A tyrosine on one strand of the target stands out in this site, lying among lysines, an arginine and a leucine where two helices of a designed binder meet it. The target is an S-layer protein C-terminal domain-containing protein from Lactobacillus bombicola, possibly just one domain of it, and the binder is a helical miniprotein of 68 residues.

Target sequence: MNKNSNGTDVTKVAVKKVIRHTAYVYDSNGTRLSKKYTSCTKVNTFGTKFIKGRKYYNLGNDKFIIATNIDGTLRKLKHNSYVYNNKIKRIKKKAIKKGKYIRTYGSAVQLTGKKYYIVGANKYVKKANF

Starting binder: VDEFLASLEGLSPSEQRKKIMAALYQAMQDELARLAEEAQANGDHDLADFYENLVFRLIDLDAAFEEQ

In the starting complex, the binder's second helix lies against that tyrosine, Tyr101, and reaches target Lys76 and Gly99. Its third helix runs from target Phe50 and Lys55, past Leu74 and Arg103, to Lys100. All structures and outcomes here come from computer prediction, and none has been measured. Each design is compared with the baseline, the best design up to that point.

The first design, F56H, replaces a phenylalanine on the third helix that rests against target Thr73, Leu74 and Arg103. It is predicted to bind far worse, and the binder can no longer be placed reliably. Histidine is smaller and more polar than phenylalanine, and probably covers the leucine and the aliphatic part of the arginine less well.

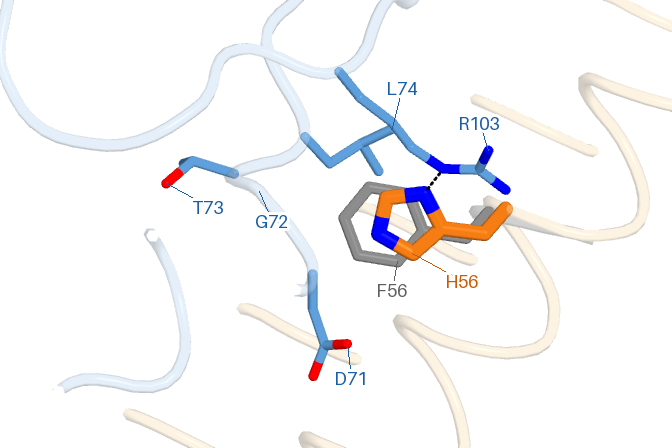
F56H beside target Thr73, Leu74 and Arg103, with the old side chain in gray, the new one in orange and target residues in blue. Throughout, dashed lines are the polar contacts of just the one model drawn; the text goes by what most predictions agree on, which may be fewer bonds.

On the second helix, Q29M replaces a glutamine that lies against target Tyr101. The modelled interface improves, and this design becomes the baseline. Met29 touches the same tyrosine, so the gain plausibly comes from the quality of the contact: a flexible, nonpolar thioether suits an aromatic ring and is easier to strip of water than an amide.

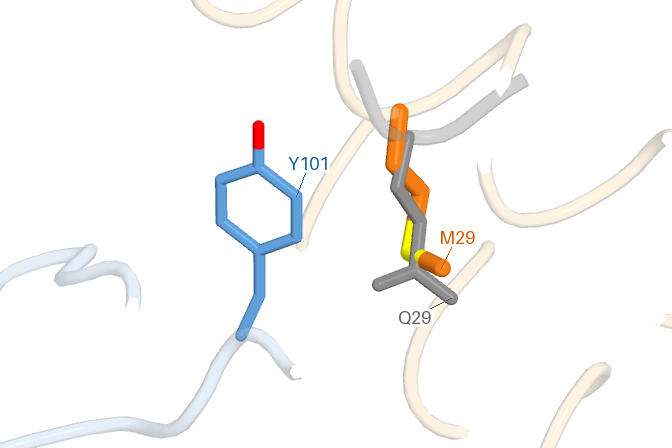
Q29M beside target Tyr101.

H45M/N53W/D60W alters the third helix, where His45 contacts target Phe50 and Gly53, Asn53 has no stable partner, and Asp60 forms a salt bridge with target Arg103. The combination is expected to hurt badly, and it yields no dependable binding arrangement. The lost charge pair or the bulk of the tryptophans could be responsible, but their effects cannot be separated.

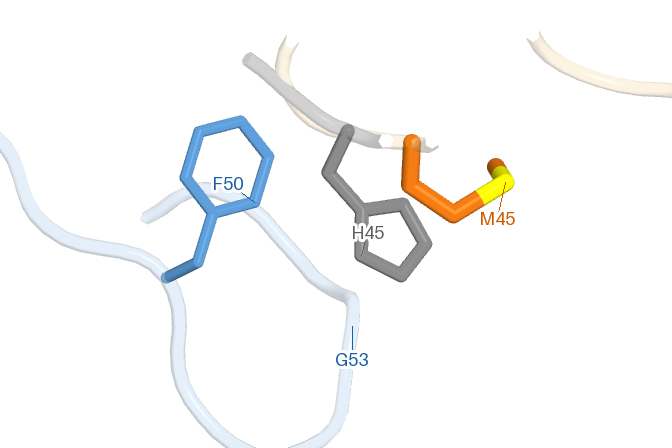
H45M near target Phe50 and Gly53, with the variant superimposed on the earlier design's pose.

A6K replaces an alanine on the first helix that makes no lasting contact with the target. Predicted binding is essentially unchanged, and the baseline stays. Lys6 finds no partner either, and although binder Ile59 now reaches target Ile102, that contact brings no evident benefit.

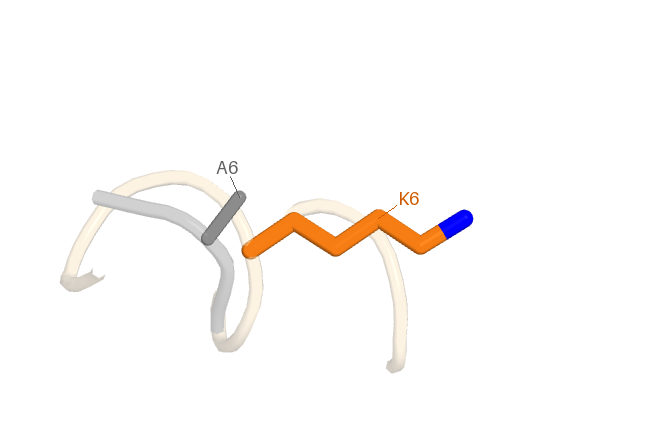
A6K, with no target residue close enough to draw.

In Q26R/E52F/D60Y, the outgoing residues are all polar. Gln26 hydrogen-bonds to the backbone of target Gly99, Glu52 lies against target Leu74 and bonds to its backbone, and Asp60 pairs with target Arg103. The modelled interface deteriorates sharply, leaving the binder's position uncertain. An arginine near the target's lysines may be repelled, and the acid at position 60 is again missing, though no single replacement can be blamed.

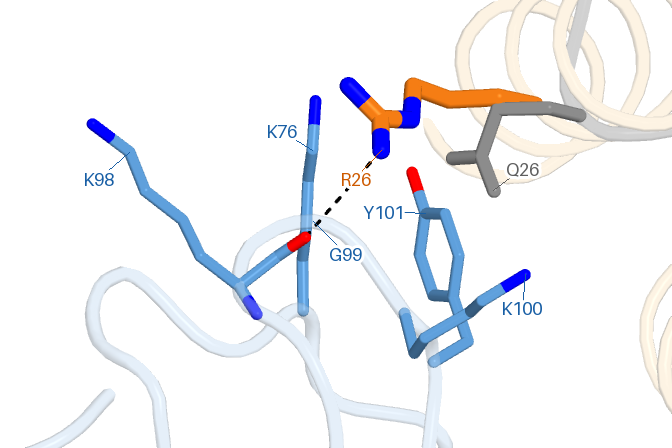
Q26R among target Lys76, Lys98, Gly99, Lys100 and Tyr101.

H45I/V55R/D62Q changes the histidine beside target Phe50 and Gly53, the valine against target Leu74 and Tyr101, and the aspartate paired with target Lys100. This design is predicted to bind much worse, with no trustworthy complex to inspect. Placing a charge in a nonpolar contact while removing an acid from a basic surface is a plausible cause, although the replacements are only assessed together.

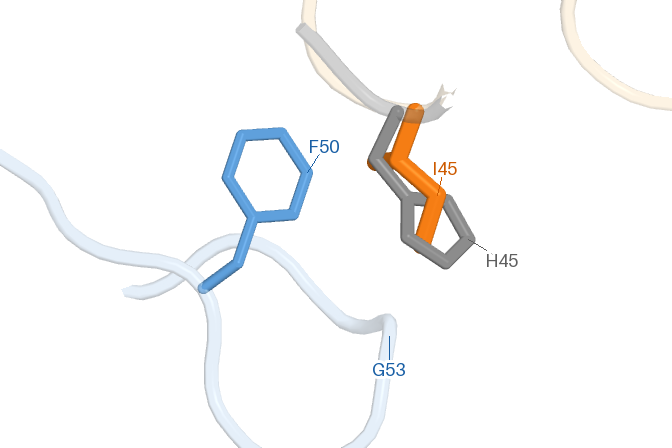
H45I near target Phe50 and Gly53, with the variant overlaid on the earlier design's pose.

V55L adds a single carbon to the binder side chain that meets target Leu74 and Tyr101. The replacement is expected to hurt severely, and the binder loses its well-defined placement. Since both residues are hydrophobic, the likely issue is shape: the short, branched valine may fit a space that cannot take the longer leucine.

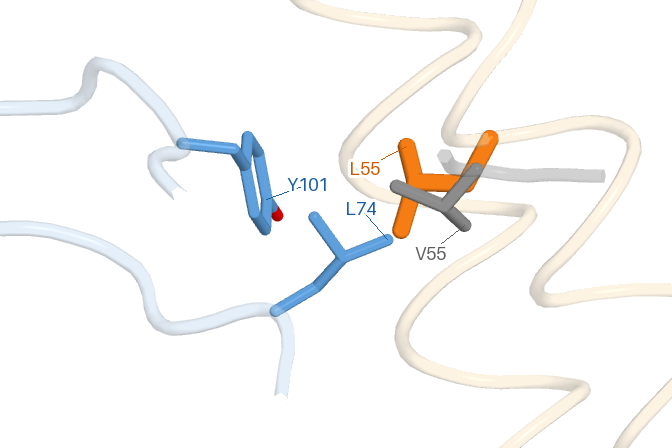
V55L beside target Leu74 and Tyr101.

D30M replaces a second-helix aspartate that forms a salt bridge with target Lys76 and both touches and hydrogen-bonds to target Tyr101. The modelled interface deteriorates greatly, and no reliable arrangement emerges. Methionine could offer nonpolar contact but cannot reproduce the carboxylate's polar interactions. This may explain why a residue favored at position 29 is unsuitable one position along.

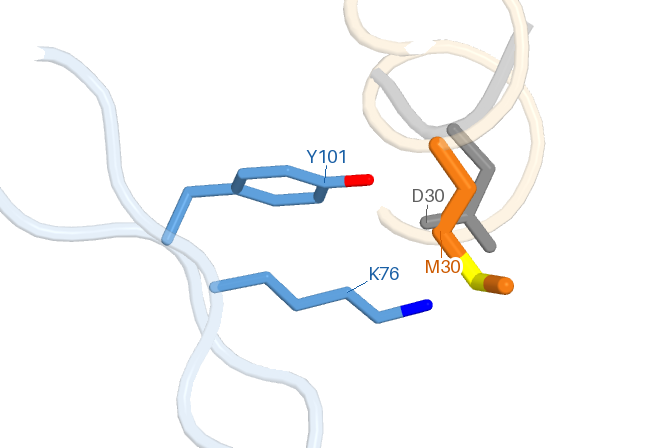
D30M near target Lys76 and Tyr101, with the variant superimposed on the earlier design's pose.

H45Y/F56H/D60E spans the third helix, changing the histidine at target Phe50 and Gly53, the phenylalanine at target Thr73, Leu74 and Arg103, and the aspartate paired with that arginine. The design is predicted to bind far worse and has no convincing position on the target. F56H was very damaging alone and could account for this, so little can be inferred about its companions.

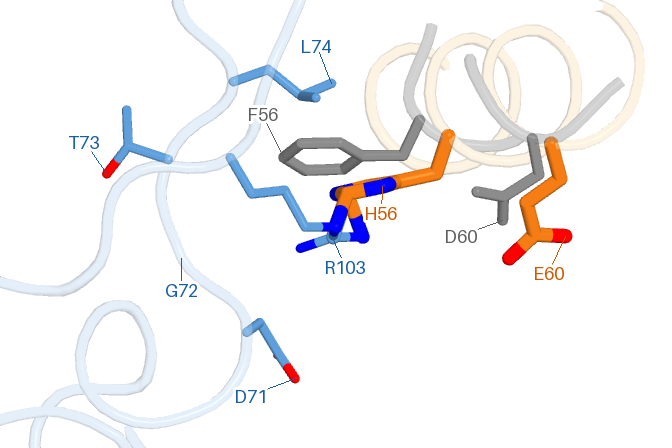
F56H and D60E near target Thr73, Leu74 and Arg103.

E52R reverses the charge of a third-helix glutamate that contacts target Leu74 and accepts a hydrogen bond from its backbone. The replacement is expected to help, and it joins Q29M in the baseline. Arg52 only grazes Leu74, but the backbone of binder Phe56 gains a hydrogen bond to target Arg103, and binder Ile59 meets target Ile102. The helix may settle differently once the glutamate is gone; the arginine's own contacts do not explain the gain.

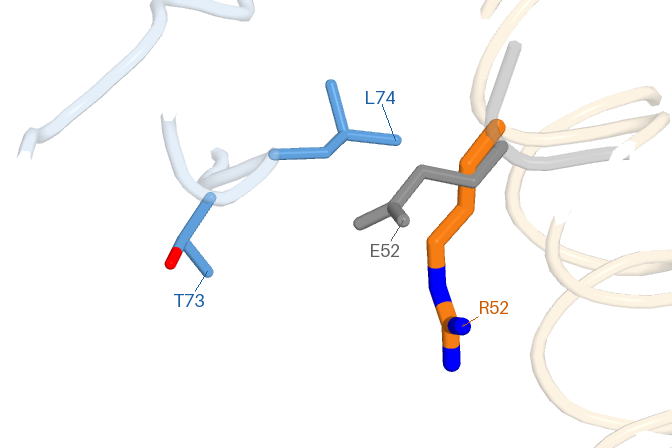
E52R beside target Thr73 and Leu74.

D49I/D62T/E66S neutralizes acids along the third helix. Asp49 lies against target Phe50 and forms a salt bridge with target Lys55, while Asp62 and Glu66 pair with target Lys100. The modelled interface deteriorates by a wide margin. Ile49 scarcely reaches Lys55, Thr62 and Ser66 have no stable partners, and target Arg103 loses both its salt bridge to Asp60 and its bond to the Phe56 backbone. Some or all of these acids probably hold the helix in register, so that removing them disturbs other contacts too.

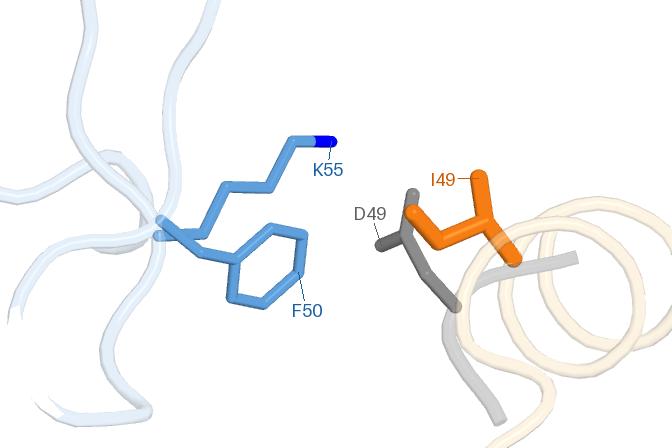
D49I beside target Phe50 and Lys55.

S14L replaces a second-helix serine that has no persistent contact with the target. The modelled interface holds level, and the replacement is not kept. Leu14 also stays clear of the target, which presumably leaves its added nonpolar surface with nothing there to cover.

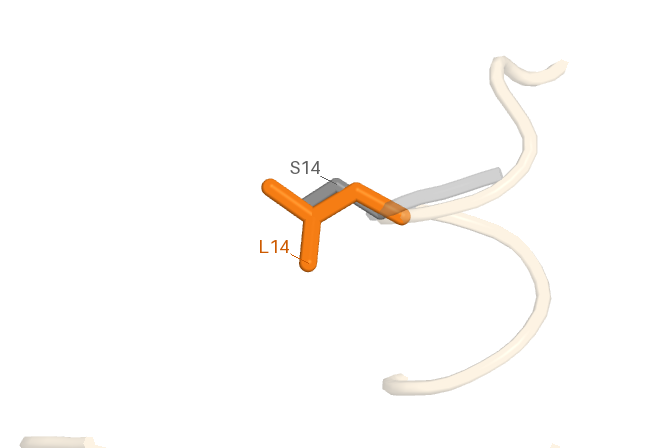
S14L, with no target residue near enough to show.

In D46E/N53R/F56Y, the original Asp46 and Asn53 only brush target Phe50 and Lys55, respectively, while Phe56 lies on target Thr73, Leu74 and Arg103. The design is predicted to bind about as well as the baseline, which is retained. Glu46 makes fuller contact with Phe50, and Tyr56 stays against Leu74 and Arg103 while hydrogen-bonding to the target backbone at Gly72 and Leu74. Arg53, however, brings a positive charge close to Lys55, so gains and penalties may cancel. Tyrosine appears acceptable at position 56, at least in this company.

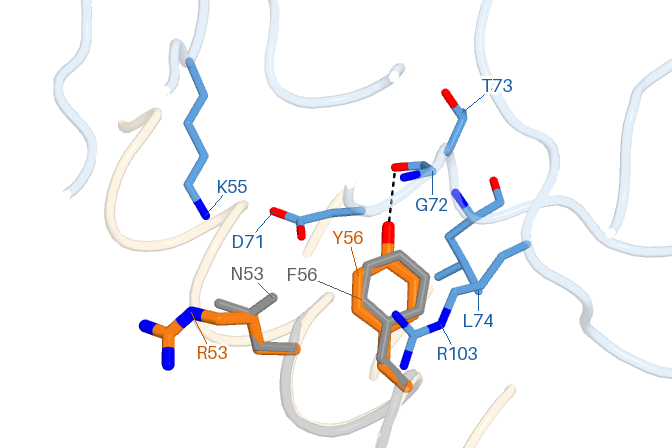
F56Y and N53R near target Lys55, Gly72, Leu74 and Arg103.

A6K is next made on the baseline carrying E52R, where the first-helix alanine still lacks a target partner. Predicted binding hardly moves, and the alanine is retained. The lysine forms no stable contact, consistent with a position outside the interface.

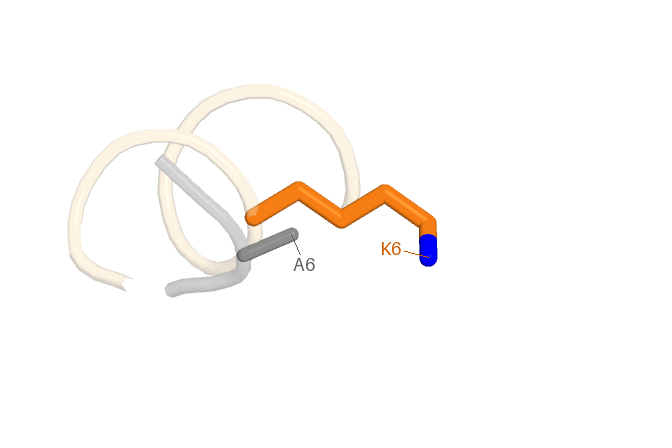
A6K, with no target residue within drawing range.

F65V shrinks a phenylalanine near the end of the third helix that does not consistently touch the target. It is expected neither to help nor to hurt, and the baseline stands. Val65 is equally unengaged, suggesting that the interface does not depend on this ring.

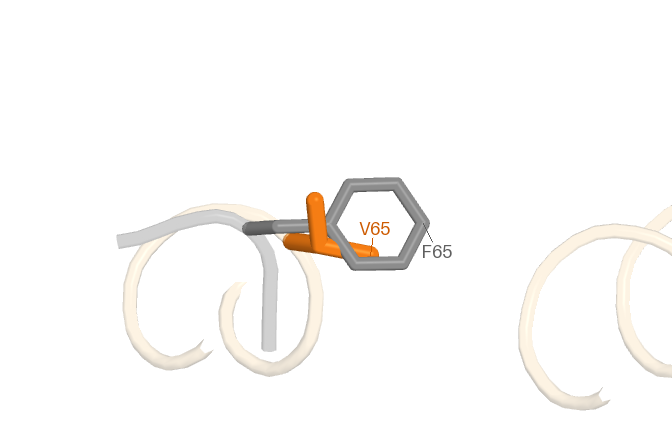
F65V, with no target residue close enough to appear.

S14L/D46E/L61A combines replacements at Ser14 and Leu61, neither of which has a stable target contact, with one at Asp46, which just reaches target Phe50. The modelled interface improves, and all three pass into the baseline. Leu14 and Ala61 remain off the target, whereas the longer Glu46 settles against Phe50. That contact is an attractive explanation, but D46E is never tested alone and earlier belonged to a neutral combination. S14L alone made no difference, and an indirect contribution from L61A remains possible.

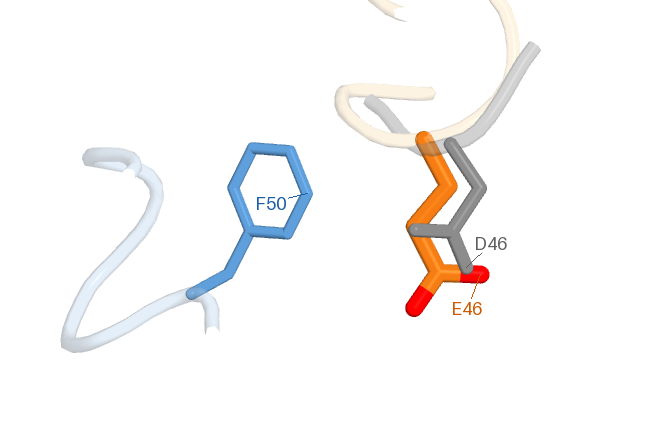
D46E beside target Phe50.

R17Y/H45Y/E66Q replaces a second-helix arginine without a target partner, the histidine against target Phe50 and Gly53, and a glutamate paired with target Lys100. Predicted binding is about the same, so the baseline is unchanged. Tyr17 makes no lasting contact, Tyr45 keeps the histidine's contacts, and Gln66 gives up the salt bridge. Unless opposing effects cancel, position 45 accepts another aromatic ring and the charge at 66 is dispensable, perhaps because binder Asp62 also pairs with Lys100.

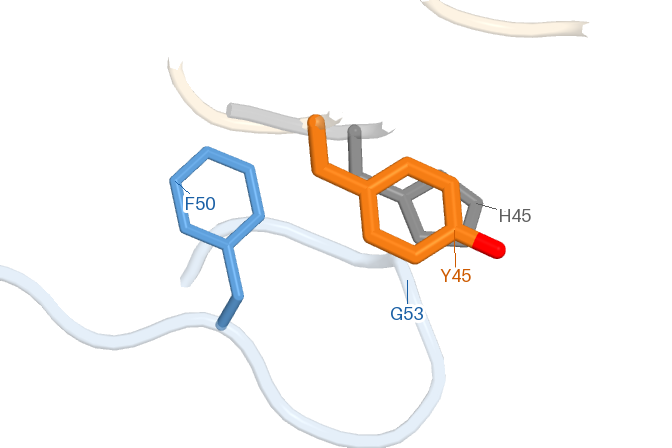
H45Y beside target Phe50 and Gly53.

The best design overall carries S14L/Q29M/D46E/E52R/L61A and is predicted to bind far better than the starting binder, with a confidently modelled interface.

Final binder: VDEFLASLEGLSPLEQRKKIMAALYQAMMDELARLAEEAQANGDHELADFYRNLVFRLIDADAAFEEQ

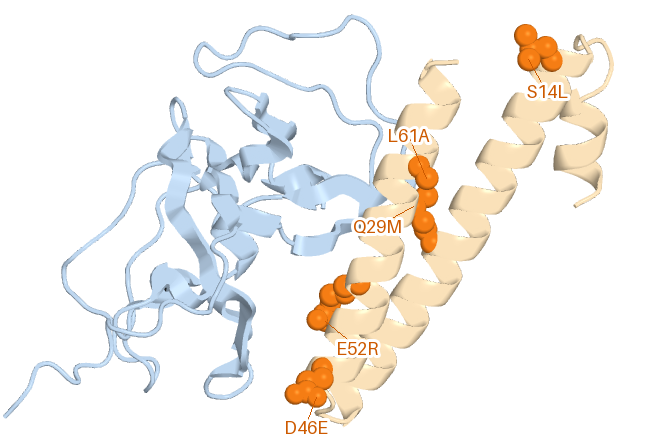
The whole final complex, with the target in pale blue, the binder in pale orange and side chains that differ from the start as orange spheres.

Against this target, the predictions favor a closely fitted nonpolar center bordered by acids. At the center, binder Met29, Ala33, Val55 and Ile59 gather around target Tyr101, with methionine preferred to glutamine at 29 and valine strongly preferred to leucine at 55. Position 56 calls for a large aromatic ring over target Leu74 and Arg103, either phenylalanine or, apparently, tyrosine. Near target Phe50, the favored designs have a ring at 45 and a glutamate at 46, though the evidence there comes from combined replacements.

Among the binder's acids, Asp30, facing target Lys76 and Tyr101, has the clearest support. Asp49, Asp60 and Asp62, opposite target Lys55, Arg103 and Lys100, also seem worth keeping, although none is changed in isolation, and Glu66 appears less important. The preference for acids is local, since arginine is favored over glutamate at 52, where the acid has no salt bridge to the target. The predictions argue against histidine at 56, a longer side chain at 55, exchanging the acid at 30 for a nonpolar residue, and removing several of the acids that face the target's basic residues at once.